Side-chain substitutions in a minibinder directed at a Nudix hydrolase domain

A binder at this site must cover a surface of mixed chemistry. The target, a Nudix hydrolase domain-containing protein from the Microgenomates group, presents tyrosines and aliphatic side chains among lysines, arginines and glutamates. Covering the nonpolar groups also draws nearby charges and backbone groups away from water, a cost that the binder has to offset.

Target sequence: MKKVATSAGGIFVKKDKDKIYLLLLKYTYIRGLGFLKGHIEKDETTEQAAIREIKEEAGLEDVKIVKKIGKVVRNTVEKNGEEVTKTIHLFLMSTSEFNHQQSEEEYDWFEYELAISRMAYKEDAEFLRKIRKNILELK

Starting binder sequence: DEISEALRDLARRLDEMSPKEAAREFRRLEAAYGAEALFEAFRRVVAPGGGVPEPSEELRERMQRFLVSAFFDDR

Predicted starting complex, target first:
Amino acid sequence: MKKVATSAGGIFVKKDKDKIYLLLLKYTYIRGLGFLKGHIEKDETTEQAAIREIKEEAGLEDVKIVKKIGKVVRNTVEKNGEEVTKTIHLFLMSTSEFNHQQSEEEYDWFEYELAISRMAYKEDAEFLRKIRKNILELK
Amino acid sequence: DEISEALRDLARRLDEMSPKEAAREFRRLEAAYGAEALFEAFRRVVAPGGGVPEPSEELRERMQRFLVSAFFDDR
């Protein structure tokens, strides 16, 4: 019987001229990208967990949910060999903070098409393609 | 080099392995070579045109997926 894990996270979008950038996690020692996310804790809604995780990882205090954009479900294997089904709830987010944390070694802004090509999981890449309209409609 | 060859050998066998067997093999390689050297070699093995013959795209994806899920994506 597979274990289940549920996480929540968020995506920030930045537009610069004709290019779109996403804030994404860099996995150490490989070139793969991932979403900023974390496990949902007791007594949290998915929205609360997503906001908490982003504040902790990105060092932001003013984080707002713009829209719930969906979930990604992946079947993966943990280091001990145990199979896990992970569900990641994802939100488009915004911040009024003019000066976000300086680029961290763990995450940075990546151009949208480059991000799709570098997502460590194919399910994450497919999710980014699926939400293209939502991203393009943002100001 | 020796680590890259070990990773390619493992990649060729992944289709025949259970998840527990695959995890055991990756732990064995980590113990033998150290995490940093293993993951540096992994980058060379999975990179397009990384200077050595590559396994198929499918096998490369499965190796990367396993390493990410087992060692980096614990959140």
């Amino acid at each position: 019987m597979k274990k289940v894990a549920t996480s929540a996270g968020g995506i920030f979008v930045k537009k610069d001229k004709d290019k779109i950038y996403l804030l994404l996690l860099k996995y150490t020692y490989i070139r793969g990208l991932g979403f900023l996310k974390g496990h949902i804790e007791k007594d949290e809604t998915t929205e609360q967990a997503a906001i908490r995780e982003i504040k902790e990882e990105a060092g932001l205090e003013d984080v707002k949910i713009v829209k719930k954009i969906g979930k990604v479900v992946r079947n993966t294997v943990e280091k001990n060999g145990e199979e896990v089904t992970k569900t990641i709830h994802l939100f488009l987010m915004s911040t009024s903070e003019f000066n976000h944390q300086q680029s961290e070694e763990e995450y940075d802004w990546f151009e949208y098409e480059l991000a799709i090509s570098r997502m460590a999981y194919k399910e994450d890449a497919e999710f980014l393609r699926k939400i293209r309209k939502n991203i393009l409609e943002l100001k | 080099d020796e680590i890259s060859e070990a990773l390619r050998d493992l990649a060729r066998r992944l289709d025949e392995m259970s998840p527990k067997e695959a995890a055991r093999e990756f732990r064995r390689l980590e113990a033998a070579y150290g995490a940093e050297a293993l993951f540096e070699a992994f980058r060379r093995v999975v990179a397009p045109g990384g200077g050595v013959p590559e396994p198929s795209e499918e096998l490369r994806e499965r190796m990367q997926r396993f390493l990410v899920s087992a060692f980096f994506d614990d959140r």

All structures and binding outcomes described here are computed, and none comes from an assay. The starting design is a helical minibinder of 75 residues that meets the target through helices 2, 3 and 4 and its C-terminal tail. Each mutant is built on and compared with the baseline, the best design up to that point.

The binder mutant Glu36Arg/Ser69Asp/Ala70Ile is predicted to be beneficial. In helix 3, Arg36 rests against target Tyr29 as the glutamate did. In helix 4, Asp69 keeps the serine's contact with target Thr76 and its hydrogen bond to the backbone of target Val77. It also packs against Val77 and now hydrogen-bonds to target Tyr121, which the serine only touched. Ile70 offers target Lys79 a larger nonpolar surface than alanine does. The new hydrogen bond may outweigh some packing lost further along the binder, but the benefit cannot be assigned to any single substitution. All three enter the baseline.

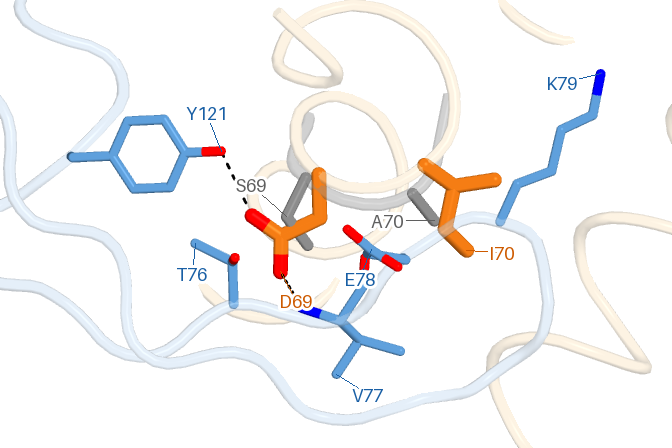
Ser69Asp and Ala70Ile near target Thr76, Val77, Lys79 and Tyr121, with old side chains in gray, new ones in orange and target residues in blue. Each close-up shows one of several predicted models, with close polar atoms joined by dashes; the text goes by what most predictions agree on, which may be fewer bonds.

Phe39Tyr/Phe42Leu/Phe72Ile is predicted to be deleterious. In the baseline, binder Phe39 lies against target Tyr29 and Ile30, Phe42 grazes Ile30, and Phe72 contacts target Tyr27 and Thr28. The mutant yields no reliable bound structure, so its contacts are unknown. Altering these rings together plausibly disturbs the nonpolar face that meets this stretch of the target.

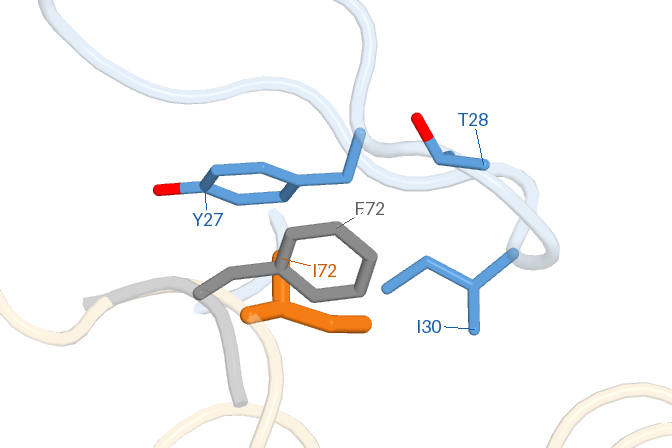
Phe72Ile beside target Tyr27, Thr28 and Ile30.

For Arg27Asn, in binder helix 2, the predicted effect is beneficial. The arginine hydrogen-bonds to the backbone of target Lys79. Asparagine preserves that bond, adds further hydrogen bonding to the lysine and packs against it. A short, neutral amide probably suits a neighboring lysine better than another positive charge does. Asn27 is carried forward.

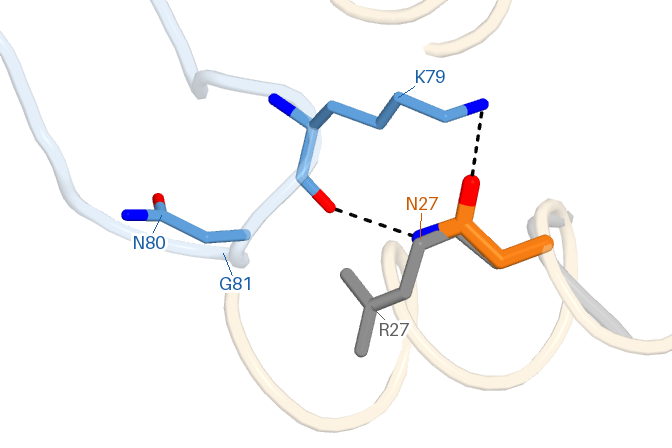
Arg27Asn with target Lys79, Asn80 and Gly81.

Phe39His is predicted to be deleterious. Both rings sit against target Tyr29, but with histidine in helix 3, binder Arg36 leaves that tyrosine and binder Arg43 loses its hydrogen bond to the tyrosine's backbone. New contacts from binder Glu40 to target Tyr29 and from binder Asp73 to target Tyr27 evidently do not compensate. The smaller, more polar imidazole seems a poorer partner here than a phenyl ring.

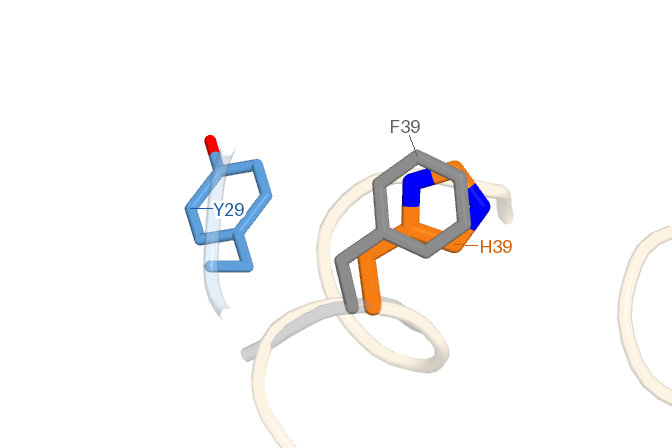
Phe39His next to target Tyr29.

Pro19Ser, in helix 2, is predicted to be neutral. Serine retains the proline's packing against target Val77 and Glu83 and adds a hydrogen bond to Glu83. That bond may do little more than replace bonds to water. The baseline keeps proline.

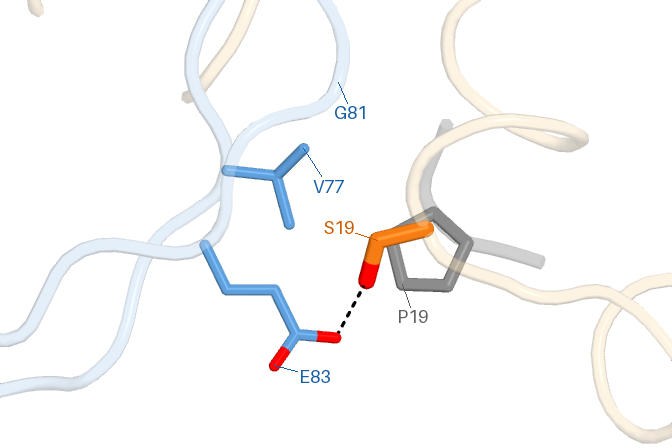
Pro19Ser with target Val77, Gly81 and Glu83.

The prediction for Arg43Gln is neutral. The helix 3 arginine packs against target Tyr29 and hydrogen-bonds to its backbone, whereas glutamine only brushes target Tyr29, Ile30 and Arg31. Either the arginine's contacts contribute little, or removing a positive charge near target Arg31 offsets their loss. Arg43 stays in the binder.

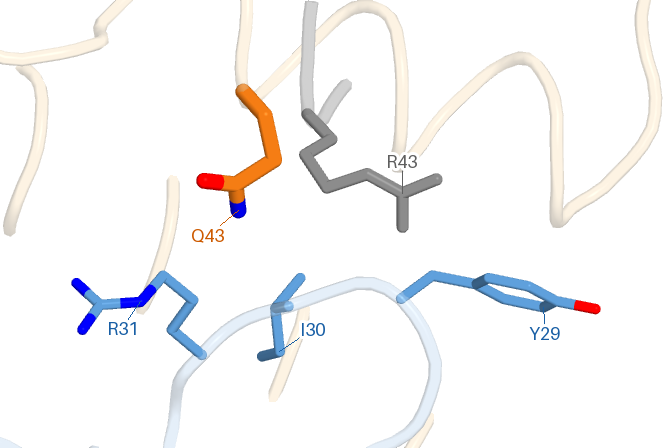
Arg43Gln with target Tyr29, Ile30 and Arg31.

Leu67Val, in helix 4, is predicted to be beneficial. Leucine touches target Ile30, while the shorter valine has no persistent contact with the target. Binder Ile70, however, gains packing against target Val77 and Glu78. The effect therefore appears indirect, perhaps because less bulk at position 67 lets the helix settle closer to that target strand. Val67 joins the baseline.

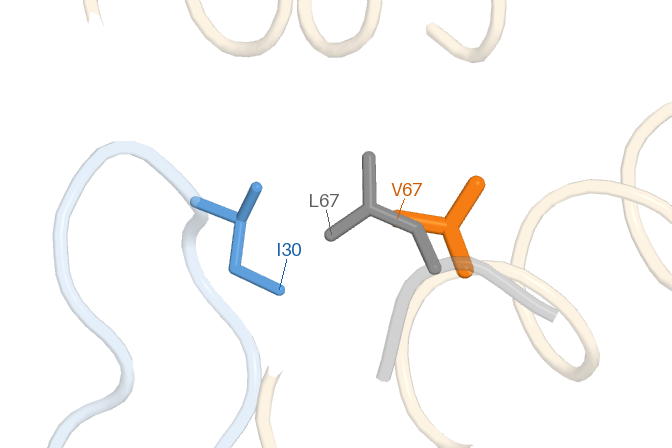
Leu67Val and target Ile30.

Arg65Glu is predicted to be strongly deleterious. From helix 4, the arginine forms a salt bridge with target Glu123, hydrogen-bonds to the backbone of target Asn75 and lies against target Tyr121. With glutamate, no dependable binding arrangement emerges. The charge reversal would place one carboxylate near another and remove a hydrogen-bond donor, which probably accounts for the size of the effect.

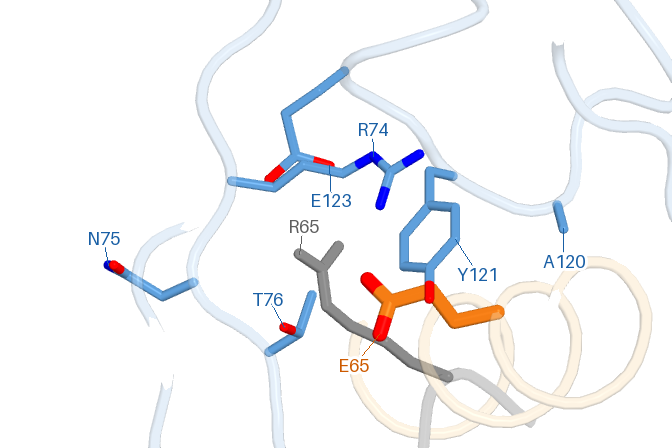
Arg65Glu, overlaid on the pose of the earlier design, with target Asn75, Tyr121 and Glu123.

At the binder's C-terminus, Arg75Tyr is predicted to be deleterious. The backbone hydrogen bonds to target Ser7 and Lys37 survive, but the arginine's packing and salt bridge with target Glu57 give way to ring contact with target His39. Because the backbone remains anchored, the lost charge pair is the likely cause.

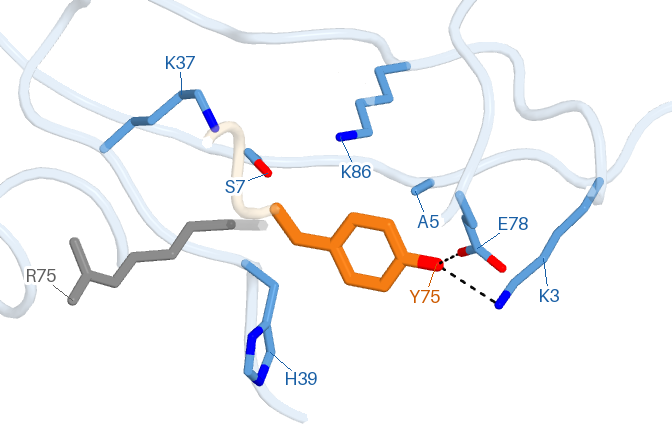
Arg75Tyr among target Ser7, Lys37 and His39.

Arg75Phe also carries a deleterious prediction. Phenylalanine keeps the same backbone bonds and rests against target Ala5 and His39, again leaving target Glu57 without its binder partner. Since both aromatic residues fall short, the tyrosine hydroxyl is unlikely to be the problem, and the position appears to favor positive charge over added nonpolar contact.

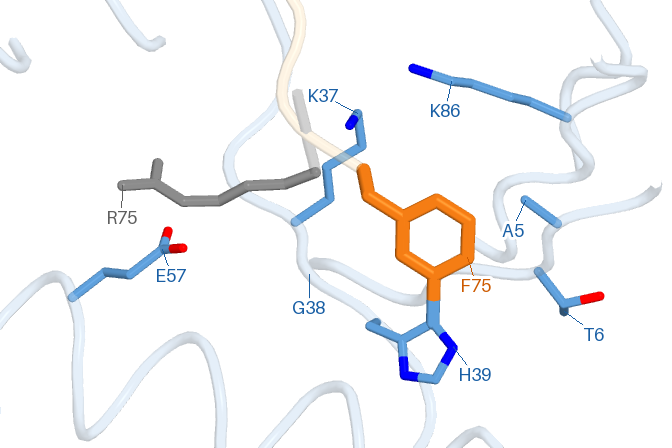
Arg75Phe among target Ala5, Lys37, His39 and Glu57.

Arg65Tyr is predicted to be strongly deleterious. Tyrosine still packs against target Tyr121 and finds a hydrogen bond to the backbone of target Lys122, but it gives up the links to target Glu123 and Asn75. Farther away, binder Asn27 loses a hydrogen bond to target Lys79, and binder Arg75 loses its bond to target Ser7. A neutral residue thus fares badly here, as an acidic one does, suggesting that the arginine's own interactions help position the whole binder.

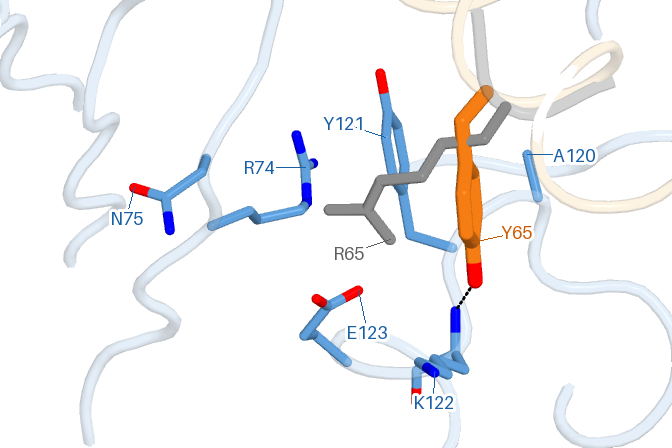
Arg65Tyr with target Asn75, Tyr121, Lys122 and Glu123.

The predicted effect of Arg36Phe is deleterious. Phenylalanine contacts target Tyr29 just as arginine does. Elsewhere, binder Asp73 gains a hydrogen bond to target Tyr27, and binder Arg43 no longer sits close to the like charge of target Arg31. These changes look harmless or favorable, so the contacts do not explain the result.

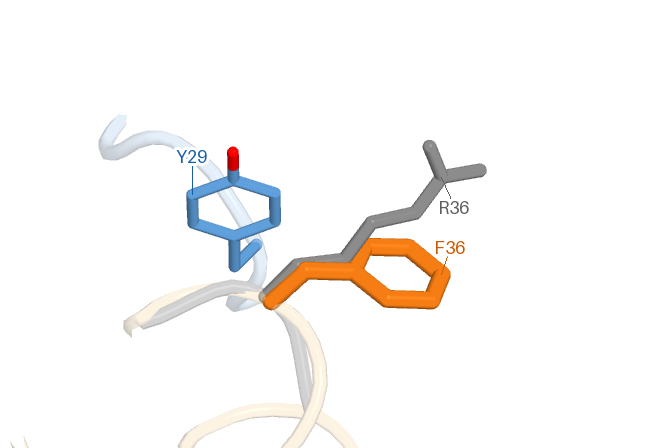
Arg36Phe beside target Tyr29.

Arg43Tyr is predicted to be deleterious. In the current baseline, the arginine touches target Ile30 and lies near the positive charge of target Arg31. Tyrosine removes that repulsion and both packs against and hydrogen-bonds to Arg31, but it loses Ile30. Given that glutamine is tolerated, loss of charge is an unlikely explanation. The rigid ring may simply fit less well than a flexible side chain.

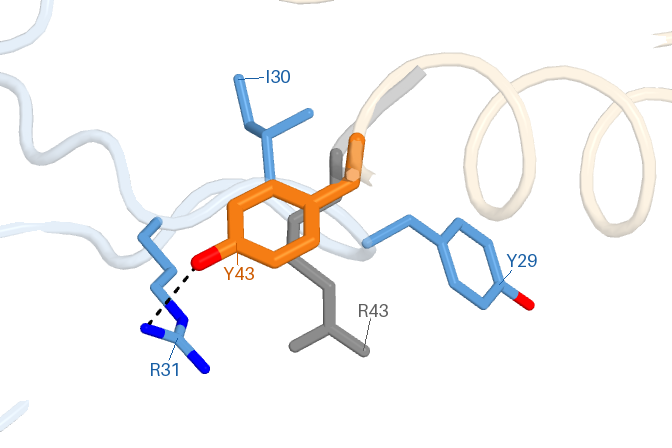
Arg43Tyr with target Tyr29, Ile30 and Arg31.

Asp69Asn is predicted to be strongly deleterious. Asparagine still touches target Thr76 and hydrogen-bonds to target Tyr121, but it loses both the packing and the backbone hydrogen bond with target Val77. Binder Asp73 gains a bond to Tyr121, while binder Asn27 and Arg75 lose bonds to target Lys79 and Ser7, respectively. The amide replaces an acceptor oxygen with a donor group, which may prevent it from engaging Val77 and Tyr121 together. The starting serine also reaches the Val77 backbone, so hydrogen-bond geometry may matter as much as charge.

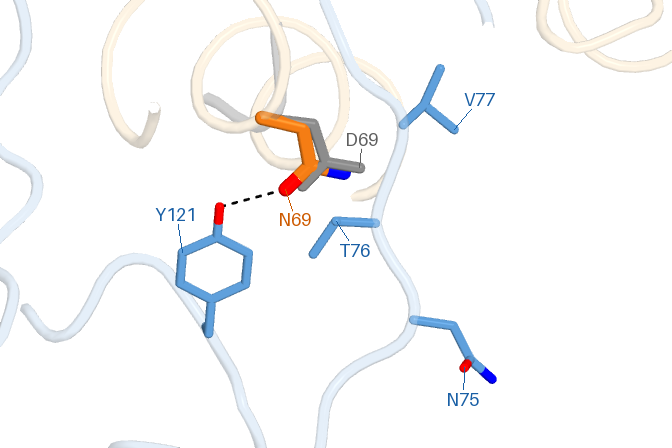
Asp69Asn with target Thr76, Val77 and Tyr121.

For Val68Ile/Asp69Ser/Ile70Asp, the prediction is strongly deleterious. These consecutive helix 4 positions contact target Ala120 and Tyr121 through Val68, target Thr76, Val77 and Tyr121 through Asp69, and target Val77, Glu78 and Lys79 through Ile70. The mutant has no credible modelled complex. Crowding at position 68, loss of the carboxylate at 69 and a new charge on the packing surface at 70 could each contribute, and their effects cannot be separated.

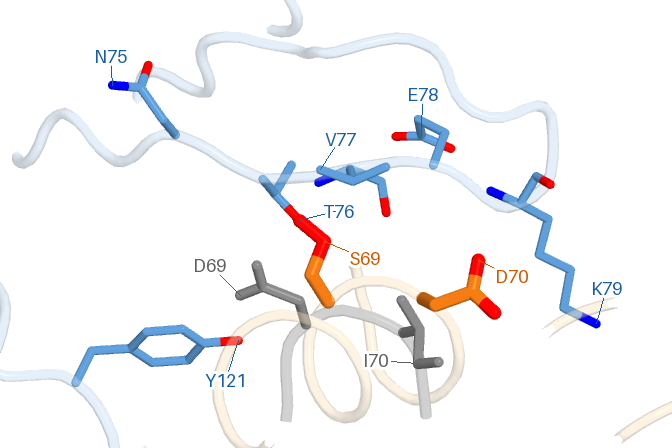
Asp69Ser and Ile70Asp with target Thr76, Val77, Glu78, Lys79 and Tyr121.

Phe72Thr, at the end of helix 4, is predicted to be strongly deleterious. The phenyl ring spans target Tyr27, Thr28 and Ile30. Threonine keeps only Tyr27 of these and adds a hydrogen bond to target Tyr121. Although binder Val68 now reaches target Ile30, binder Arg36, Phe42 and Ile70 lose packing against target Tyr29, Ile30 and Val77, respectively. A large ring appears necessary to fill this space, consistent with the earlier mutant containing Phe72Ile.

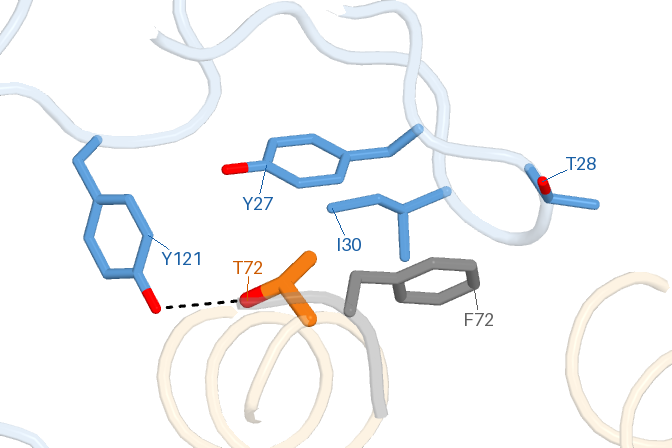
Phe72Thr with target Tyr27, Thr28, Ile30 and Tyr121.

Glu54Phe, in a binder loop, is predicted to be beneficial. Neither residue makes lasting contact with the target, but the interface shifts. Binder Glu40 and Ala47 gain packing against target Tyr29 and Ile30, respectively, and binder Arg43 forms a backbone-to-backbone hydrogen bond with Tyr29. Meanwhile, binder Arg36, Phe42 and Ile70 each lose a packing contact. An altered loop conformation may be responsible, though the contacts establish no clear cause. Phe54 is retained.

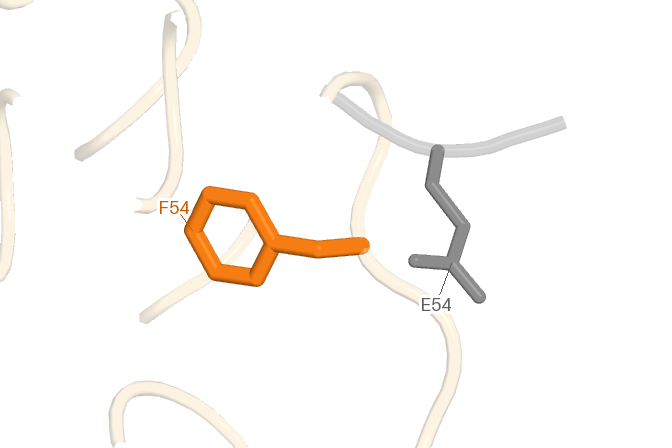
Glu54Phe, with no target residue near enough to be drawn.

The best design overall carries Arg27Asn/Glu36Arg/Glu54Phe/Leu67Val/Ser69Asp/Ala70Ile. It is predicted to be a large improvement on the starting design, and its interface is modelled with confidence.

Final binder sequence: DEISEALRDLARRLDEMSPKEAAREFNRLEAAYGARALFEAFRRVVAPGGGVPFPSEELRERMQRFVVDIFFDDR

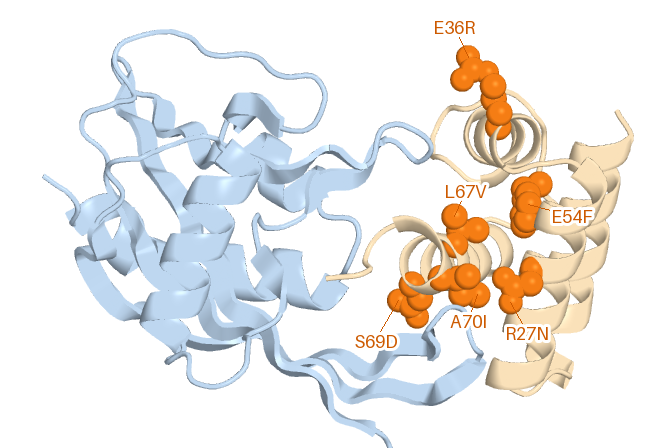
The final complex, with the target in pale blue, the binder in pale orange and side chains that differ from the start as orange spheres.

For this target, the predictions favor an interface centered on binder helix 4. They call for arginine at position 65 to meet target Glu123 and the Asn75 backbone, aspartate at 69 to link the target Val77 backbone with Tyr121, and a large aromatic ring at 72 against the target segment from Tyr27 to Ile30. Binder Val68 and Ile70 supply nonpolar packing alongside, although neither is tested alone. Outside this helix, the predictions prefer a neutral amide at binder position 27 beside target Lys79, phenylalanine at 39 against target Tyr29, and arginine at 75 near target Glu53 and Glu57. Binder Asp73, which is never varied, pairs with target Lys37, Arg74 and Lys86.

The predictions also favor binder Val67 and Phe54, apparently for indirect reasons, and tolerate serine at 19 and glutamine at 43. They disfavor replacing binder Arg65 or Arg75, exchanging Asp69 for its amide, putting smaller polar residues at 39 or 72, and introducing aromatic rings at 36 or 43. A new hydrogen bond or packing contact seldom makes up, in these models, for a lost salt bridge or a lost aromatic ring.